# Nanobody substitutions against FlgC

The target is the flagellar basal body rod protein FlgC from Methylobacterium.

Target sequence: MGEVTGRDLAIGGMRVQAARLRVIMENLANAESTAATPGGDPYRRRHVLFEPVGEDPSPRLRVAANTSAFPLRRMADHPAADAAGLVKLPNVNSVAETMDLRNAIGAYQKNLDVVSAFERIEQATIDVLKA

Starting nanobody, numbered sequentially like the target: QVKLEESGGGLVQAGGSLRLSCAASERADRVGLMAWFRQAPGAEREFVAVILWRGGPTYYADSVKGRFTISRDNAKVTVYLQMNNLKREDTAVYFCAVDVFGDSRTGRPDFLYWGQGTQVTVSS

Modelled complex:
């Protein structure tokens, strides 16, 4: 592996944040996706895990389900209600997911700003050589 | 509070094109990312495309990359999805999602708003 540049790290960071954005938005899109059967499990929150791959500036990404407990709500007429009238709701906290969404957007933008800065420096160097 | 008006869905033959639009009833400077999702019958709602603030970077699901194009008109606070070379697998209800910044003066939190959905049906 050759030398990893700041630009390469920023591109890797953009890929990481894009993956997080997808998962966060999918959690938000399914925040009310309950089971079709009595007492069944609803949509389970997902998150991205990062594993280093040698000197690659982009780690390997995996999507895993969150094992935290499902909130319960009494909704006796709901198809997913158990014998006690309780429905398991997705373990997605929409406020927390929205905060994570904004963090991922911000991180994506910071990495893009770094890439853009490298491109401006490169263009300025080219312009000097043409003069 | 924020109202989303989706349009442009319908029935189209495979290989055809459609253009979806979604207009938000919100000030342009309070709107962040705008996105499209879709939900086929019996499936979870899945990500299609997103365009970041200021008409910036776009990101697509692998299944639509190269065929779909997301764009936005900041003045009209409207997001578009141009869908080309449509396939039967693209049949779904399409939802727009619009990110709206909160307002600490009124206590309104940051929130991602969802449209009611528009049906896209791709026939043989």
């Amino acid at each position: 592996m050759g030398e990893v540049t700041g630009r390469d790290l920023a591109i890797g960071g953009m890929r990481v944040q894009a993956a997080r954005l997808r998962v966060i938005m999918e959690n938000l899109a399914n925040a009310e996706s309950t089971a079709a059967t009595p007492g069944g499990d609803p949509y389970r929150r997902r998150h991205v895990l990062f594993e280093p791959v040698g000197e690659d500036p982009s780690p390997r990404l995996r999507v895993a389900a969150n094992t935290s407990a499902f909130p319960l709500r009494r909704m006796a007429d709901h198809p997913a209600a158990d014998a006690a009238g309780l429905v398991k709701l997705p373990n997605v906290n929409s406020v927390a997911e929205t905060m994570d969404l904004r963090n991922a957007i911000g991180a994506y933008q910071k990495n893009l700003d770094v890439v853009s800065a490298f491109e401006r420096i490169e263009q300025a160097t080219i312009d000097v050589l043409k003069a | 509070q924020v109202k989303l008006e989706e349009s442009g869905g319908g029935l189209v033959q495979a290989g055809g094109s459609l253009r979806l639009s979604c207009a938000a009833s919100e000030r342009a400077d309070r709107v962040g990312l705008m996105a499209w999702f879709r939900q086929a019958p019996g499936a979870e709602r899945e990500f299609v495309a997103v365009i970041l603030w200021r008409g910036g970077p776009t990101y697509y699901a692998d299944s639509v990359k190269g065929r779909f194009t997301i764009s936005r008109d900041n003045a009209k606070v409207t997001v578009y999805l141009q869908m080309n070379n449509l396939k039967r697998e693209d049949t779904a209800v399409y939802f727009c999602a619009v990110d709206v910044f909160g307002d600490s003066r009124t206590g309104r939190p940051d929130f991602l708003y969802w449209g009611q959905g528009t049906q896209v049906t791709v026939s043989s």

All structures and binding effects described here are computed, not measured.

## CDR2 and CDR3 along the target helices

The first trial pairs L52P in CDR2 with V100A in CDR3, and predicted affinity falls. Originally, L52 rests against target Y108 and V100 grazes target R102. The variant has no reliable pose, so any explanation is tentative, but proline may distort CDR2.

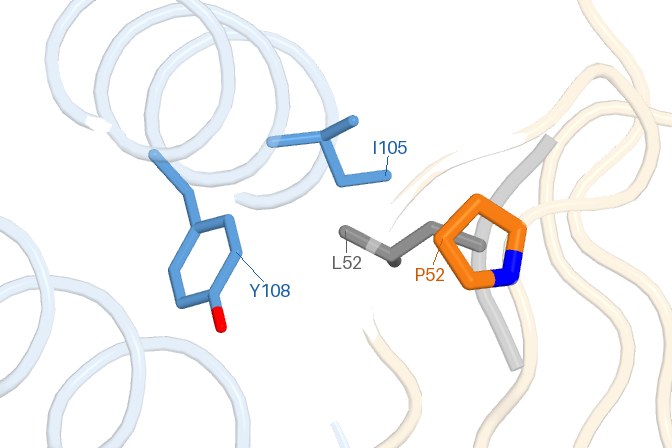
L52P laid onto the earlier pose near target I105 and Y108, with the old side chain gray, the new one orange and target residues blue. In every panel, a dashed line is a polar contact in that particular model; the discussion ignores those that don't recur across predictions.

With L52I in CDR2 and F111K and L112F in CDR3, computed binding goes up. I52 keeps target Y108 and adds L21, while K111 only brushes target T98. Where the binder's L112 hardly reached target L28, F112 lies against M25, L28 and L101, a hydrophobic patch that plausibly suits a broad ring. Binder R54 also gains a salt bridge to target D113. No substitution can be credited alone, and all three enter the current lead.

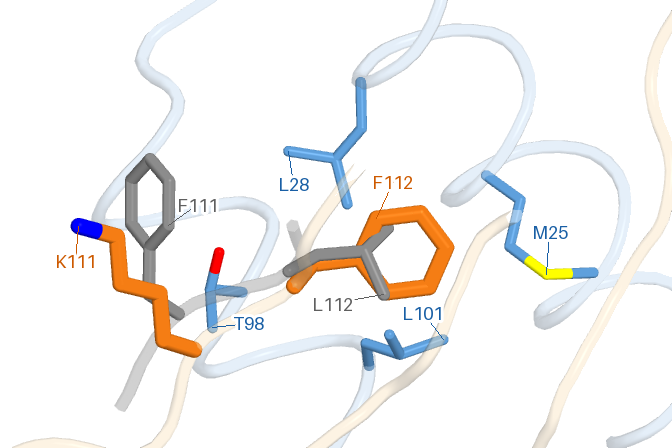
L112F and F111K with target M25, L28, T98 and L101.

Y59I in CDR2 together with D110W in CDR3 is expected to help greatly. I59 gives up the tyrosine's hydrogen bond to target Y108 but still touches Y108 and A18, and adds R22. W110 stays against target R102, although binder D99 and position 110 both lose their salt bridges to it. Binder F47 gains a backbone hydrogen bond to target E26. These exchanges do not readily explain so large a gain. Both substitutions are carried forward.

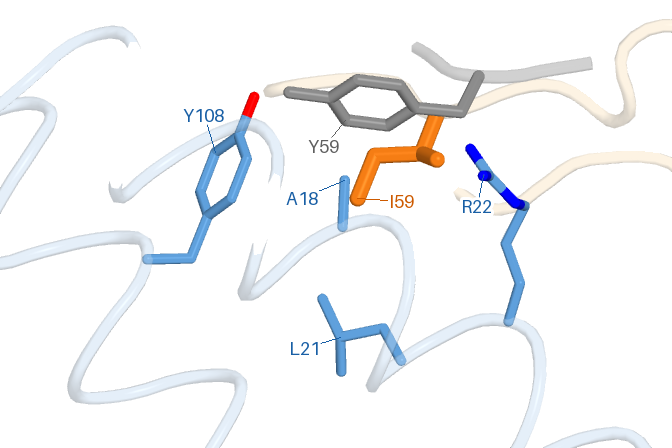
Y59I with target A18, L21, R22 and Y108.

## CDR1, CDR3 and the surface around target I105

Combining L33K in CDR1 with P57A in CDR2 is computed to be strongly unfavorable. In the current lead, L33 sits against target M25 and I105, and P57 against Y108. No trustworthy pose emerges, perhaps because lysine brings a charge into a nonpolar contact.

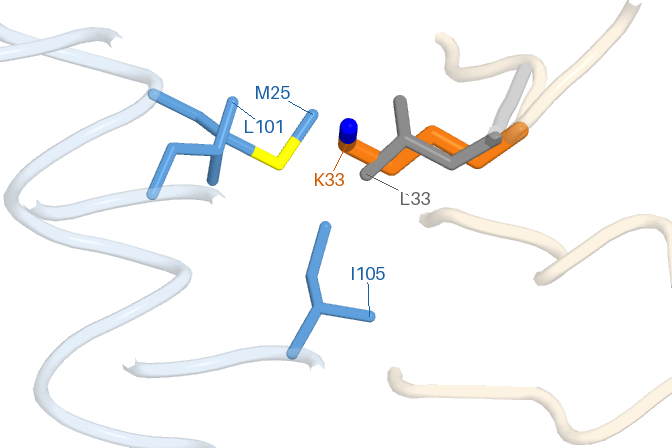
L33K with target M25, L101 and I105.

The CDR3 pair D99L and W110M leaves predicted affinity about level. L99 touches target L101 just as the aspartate did. M110 keeps target R102 and adds T98 and M99, while binder F47 loses its hydrogen bond to E26. The added contacts bring no net benefit, and the current lead stays.

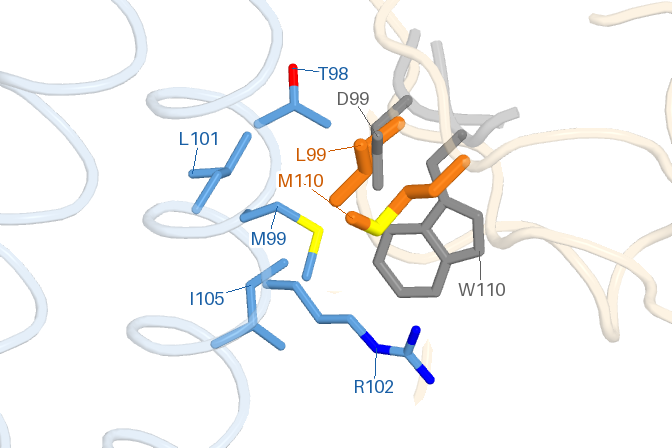
W110M and D99L with target T98, M99, L101, R102 and I105.

A variant with P57A in CDR2 and D99P in CDR3 is predicted to bind worse. A57 still meets target Y108, and P99 still meets L101. The losses lie elsewhere: binder V50 leaves target M25, and F47 loses its hydrogen bond. Moving a proline from one loop to another may shift both backbones. Because A57 permits a pose here, L33K becomes the likelier cause of the earlier loss of pose.

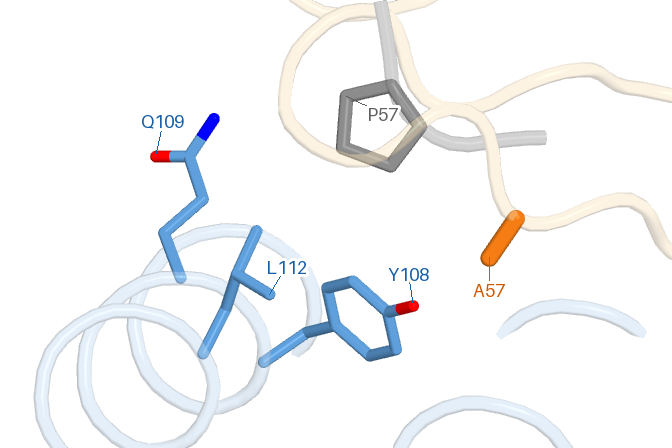
P57A with target Y108, Q109 and L112.

When A35F in CDR1 accompanies D99F in CDR3, computed binding goes down. F99 extends beyond target L101 to T98, R102 and I105, and binder D62 gains a salt bridge to target R22. F35 presses on target M25, which alanine only grazed, but binder L33 loses that same methionine. The ring at 35 may be crowding out a useful neighbor.

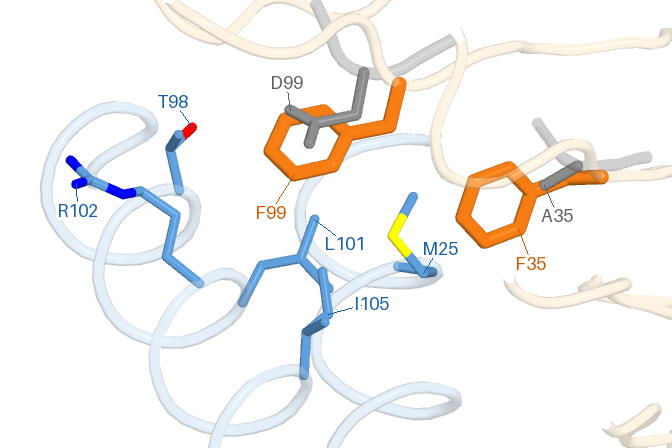
D99F and A35F with target M25, T98, L101, R102 and I105.

L33Y in CDR1 with R54S in CDR2 is expected to hurt badly. The pair replaces the leucine against target M25 and I105 and the arginine that makes a backbone hydrogen bond with target Q109. Tyrosine's hydroxyl may suit the nonpolar site poorly, but without a dependable pose the two effects cannot be separated.

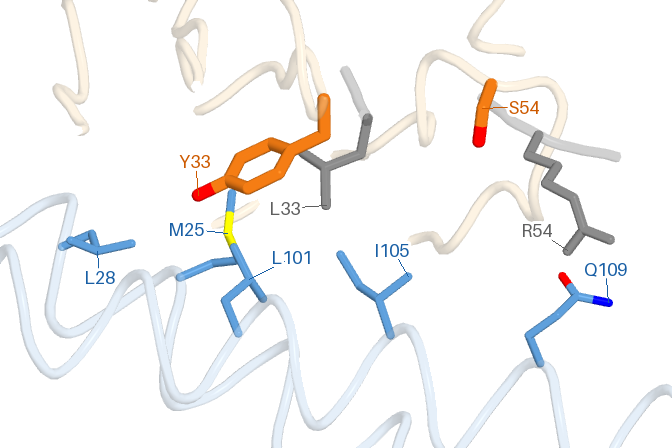
L33Y and R54S with target M25, L28, L101, I105 and Q109.

Next come D99F and W110D in CDR3, and predicted affinity rises. F99 again spreads from target L101 across T98, R102 and I105. D110 restores a salt bridge to R102, and binder F101 returns to that arginine, although F47 loses its hydrogen bond. An aromatic ring along the helix and an acid at the arginine's charged tip look complementary. The result also suggests that A35F was the liability when F99 last appeared. This variant becomes the current lead.

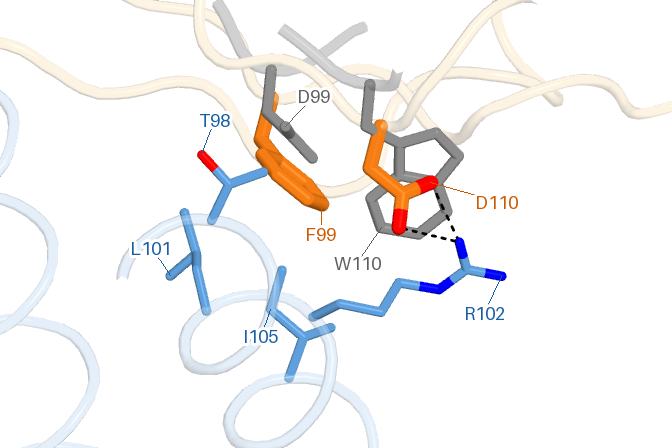
D99F and W110D with target T98, L101, R102 and I105.

Computed binding is essentially unchanged by L33W in CDR1 plus F112I in CDR3. W33 keeps target M25 and I105 and adds L101, whereas I112 retains L28 but lets go of M25 and L101. The larger residue may cover what the smaller one vacates. Nearby, binder I52 trades target Y108 for I105. Neither substitution is kept.

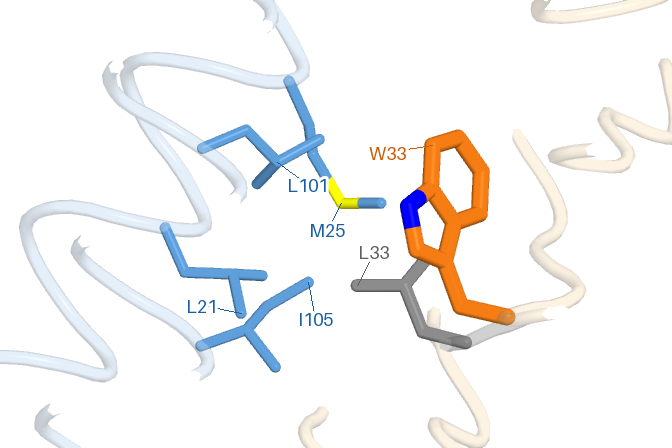
L33W with target L21, M25, L101 and I105.

Pairing L33K in CDR1 with I52L in CDR2 sends predicted affinity sharply down. The current lead's I52 touches target Y108 and Q109, but the variant cannot be placed with confidence. Leucine at 52 supported a pose in the starting design, so suspicion again falls on a lysine facing target M25 and I105.

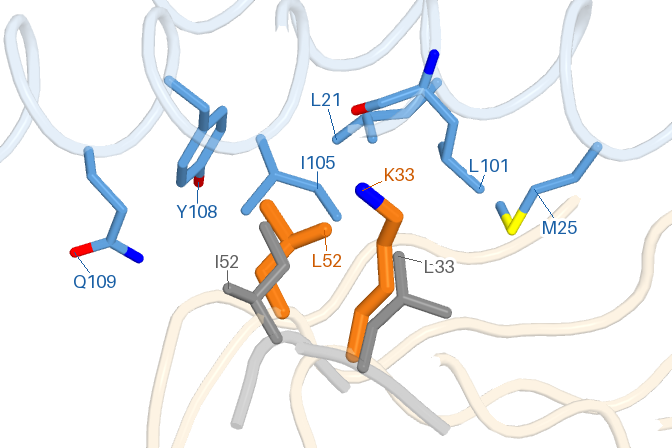
L33K and I52L laid onto the earlier pose, with target L21, M25, L101, I105, Y108 and Q109.

## The loops facing target R102 and Y108

P57L in CDR2, with F99L and F101Y in CDR3, is computed to be unfavorable. L57 preserves the contact with target Y108, and Y101 the one with R102. L99, however, reaches only target L101, giving up T98, R102 and I105. That smaller footprint is the most visible explanation, though the other substitutions may contribute.

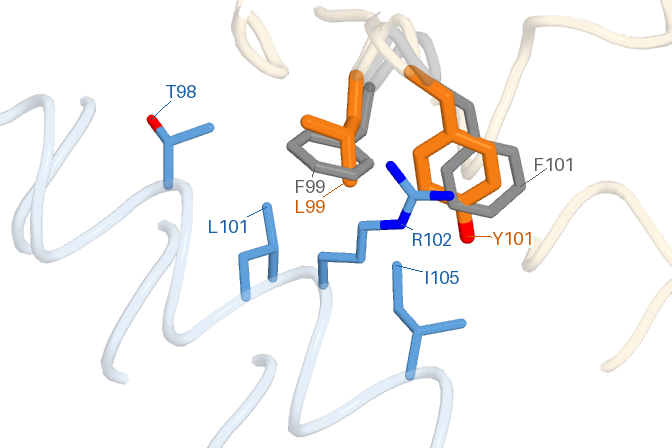
F99L and F101Y with target T98, L101, R102 and I105.

In CDR3, G102S and D110A together make little difference to predicted affinity, and neither is adopted. The binder's G102 only skimmed target R102, and serine makes no lasting contact. A110 loses the salt bridge to R102 and merely brushes T98, while binder I52 gains target L21. The salt bridge therefore seems dispensable in this setting, perhaps because water competes for both charges.

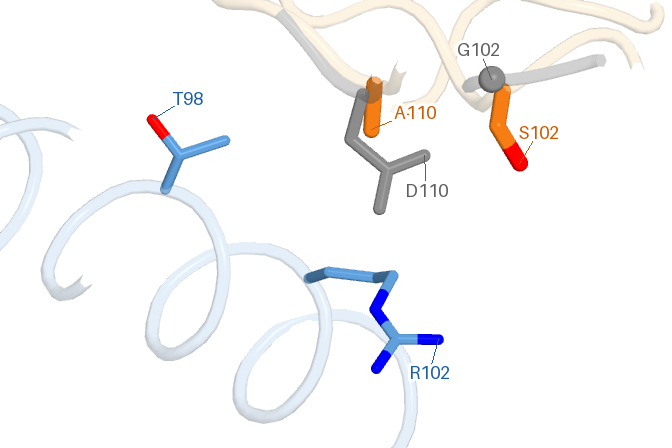
D110A and G102S with target T98 and R102.

The design carrying L33N in CDR1 and F101V in CDR3 is predicted to bind much worse. N33 loses target M25 and scarcely reaches I105, while V101 keeps only a glancing contact with target R102. A polar amide and a short valine probably leave uncovered the surfaces that leucine and phenylalanine buried.

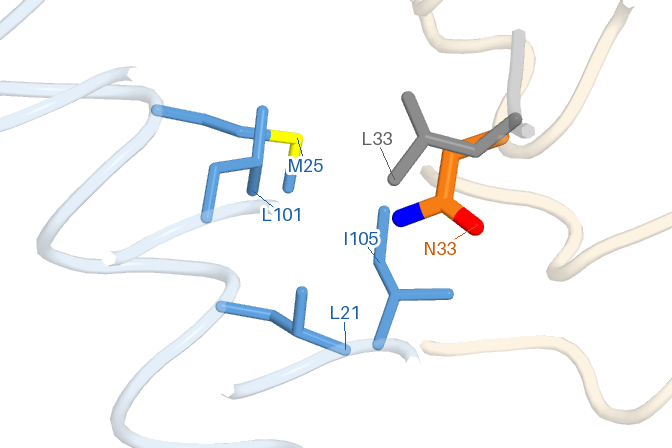
L33N with target L21, M25, L101 and I105.

Computed binding drops steeply with L33M in CDR1 and F101A and F112W in CDR3. M33 keeps target I105 but exchanges M25 for L101, and W112 meets the same M25, L28 and L101 as phenylalanine. A101 loses target R102 altogether. As in the previous trial, position 33 leaves M25 while position 101 loses its ring, so either change could matter.

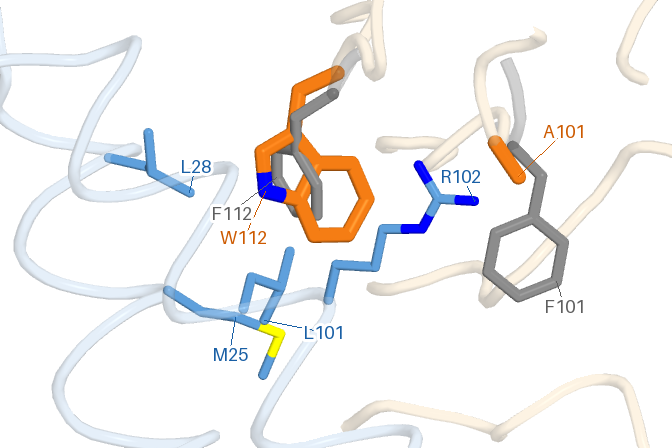
F112W and F101A with target M25, L28, L101 and R102.

I52R in CDR2 combined with K111F in CDR3 is expected to hurt considerably. I52 lay against target Y108 and Q109, K111 only grazed T98, and the variant has no credible pose. Since the starting design accommodated F111, the long, charged arginine in place of a compact hydrophobic residue is the likelier cause.

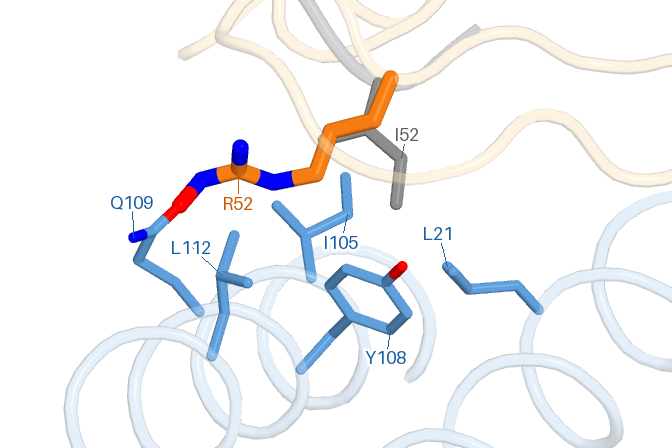
I52R with target L21, I105, Y108, Q109 and L112.

## The resulting interface

The best design overall carries L52I, Y59I, D99F, F111K and L112F. It has a confidently modelled interface and is predicted to bind far better than the starting nanobody.

Final sequence: QVKLEESGGGLVQAGGSLRLSCAASERADRVGLMAWFRQAPGAEREFVAVIIWRGGPTIYADSVKGRFTISRDNAKVTVYLQMNNLKREDTAVYFCAVFVFGDSRTGRPDKFYWGQGTQVTVSS

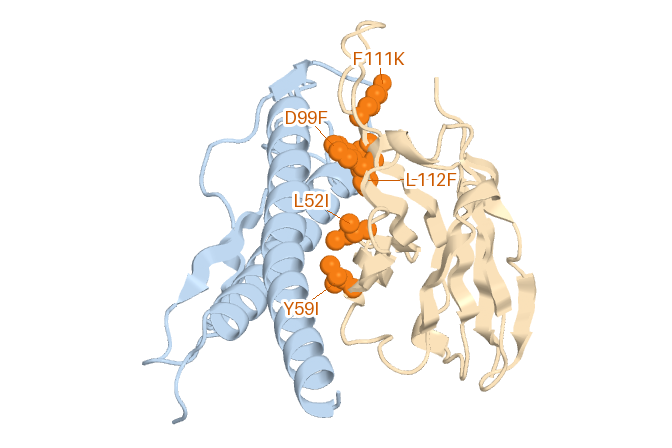
The whole final complex, with the target pale blue, the binder pale orange and side chains that differ from the start as orange spheres.

The predictions favor hydrophobic coverage of the target helices bearing M25 and L28 on one side and L101 and I105 on the other. Binder L33, F99 and F112 supply it, although tryptophan at 33 is tolerated alongside isoleucine at 112. Binder F101 appears best left aromatic against target R102, while the D110 salt bridge seems optional.

In CDR2, the favored design has compact hydrophobic residues: I52 and P57 at target Y108, and I59 at A18 and R22, with R54 pairing with target D113. The framework contributes too, though it was never varied. Binder F37 and F47 cover target M25 and E26, E44 forms a salt bridge with R46, and R45 makes a backbone hydrogen bond with N30.

Since every trial combines substitutions, the warnings are inferences. The predictions argue against charged or polar side chains at binder position 33, proline or arginine at 52, a bulky ring at 35, and small residues at 101.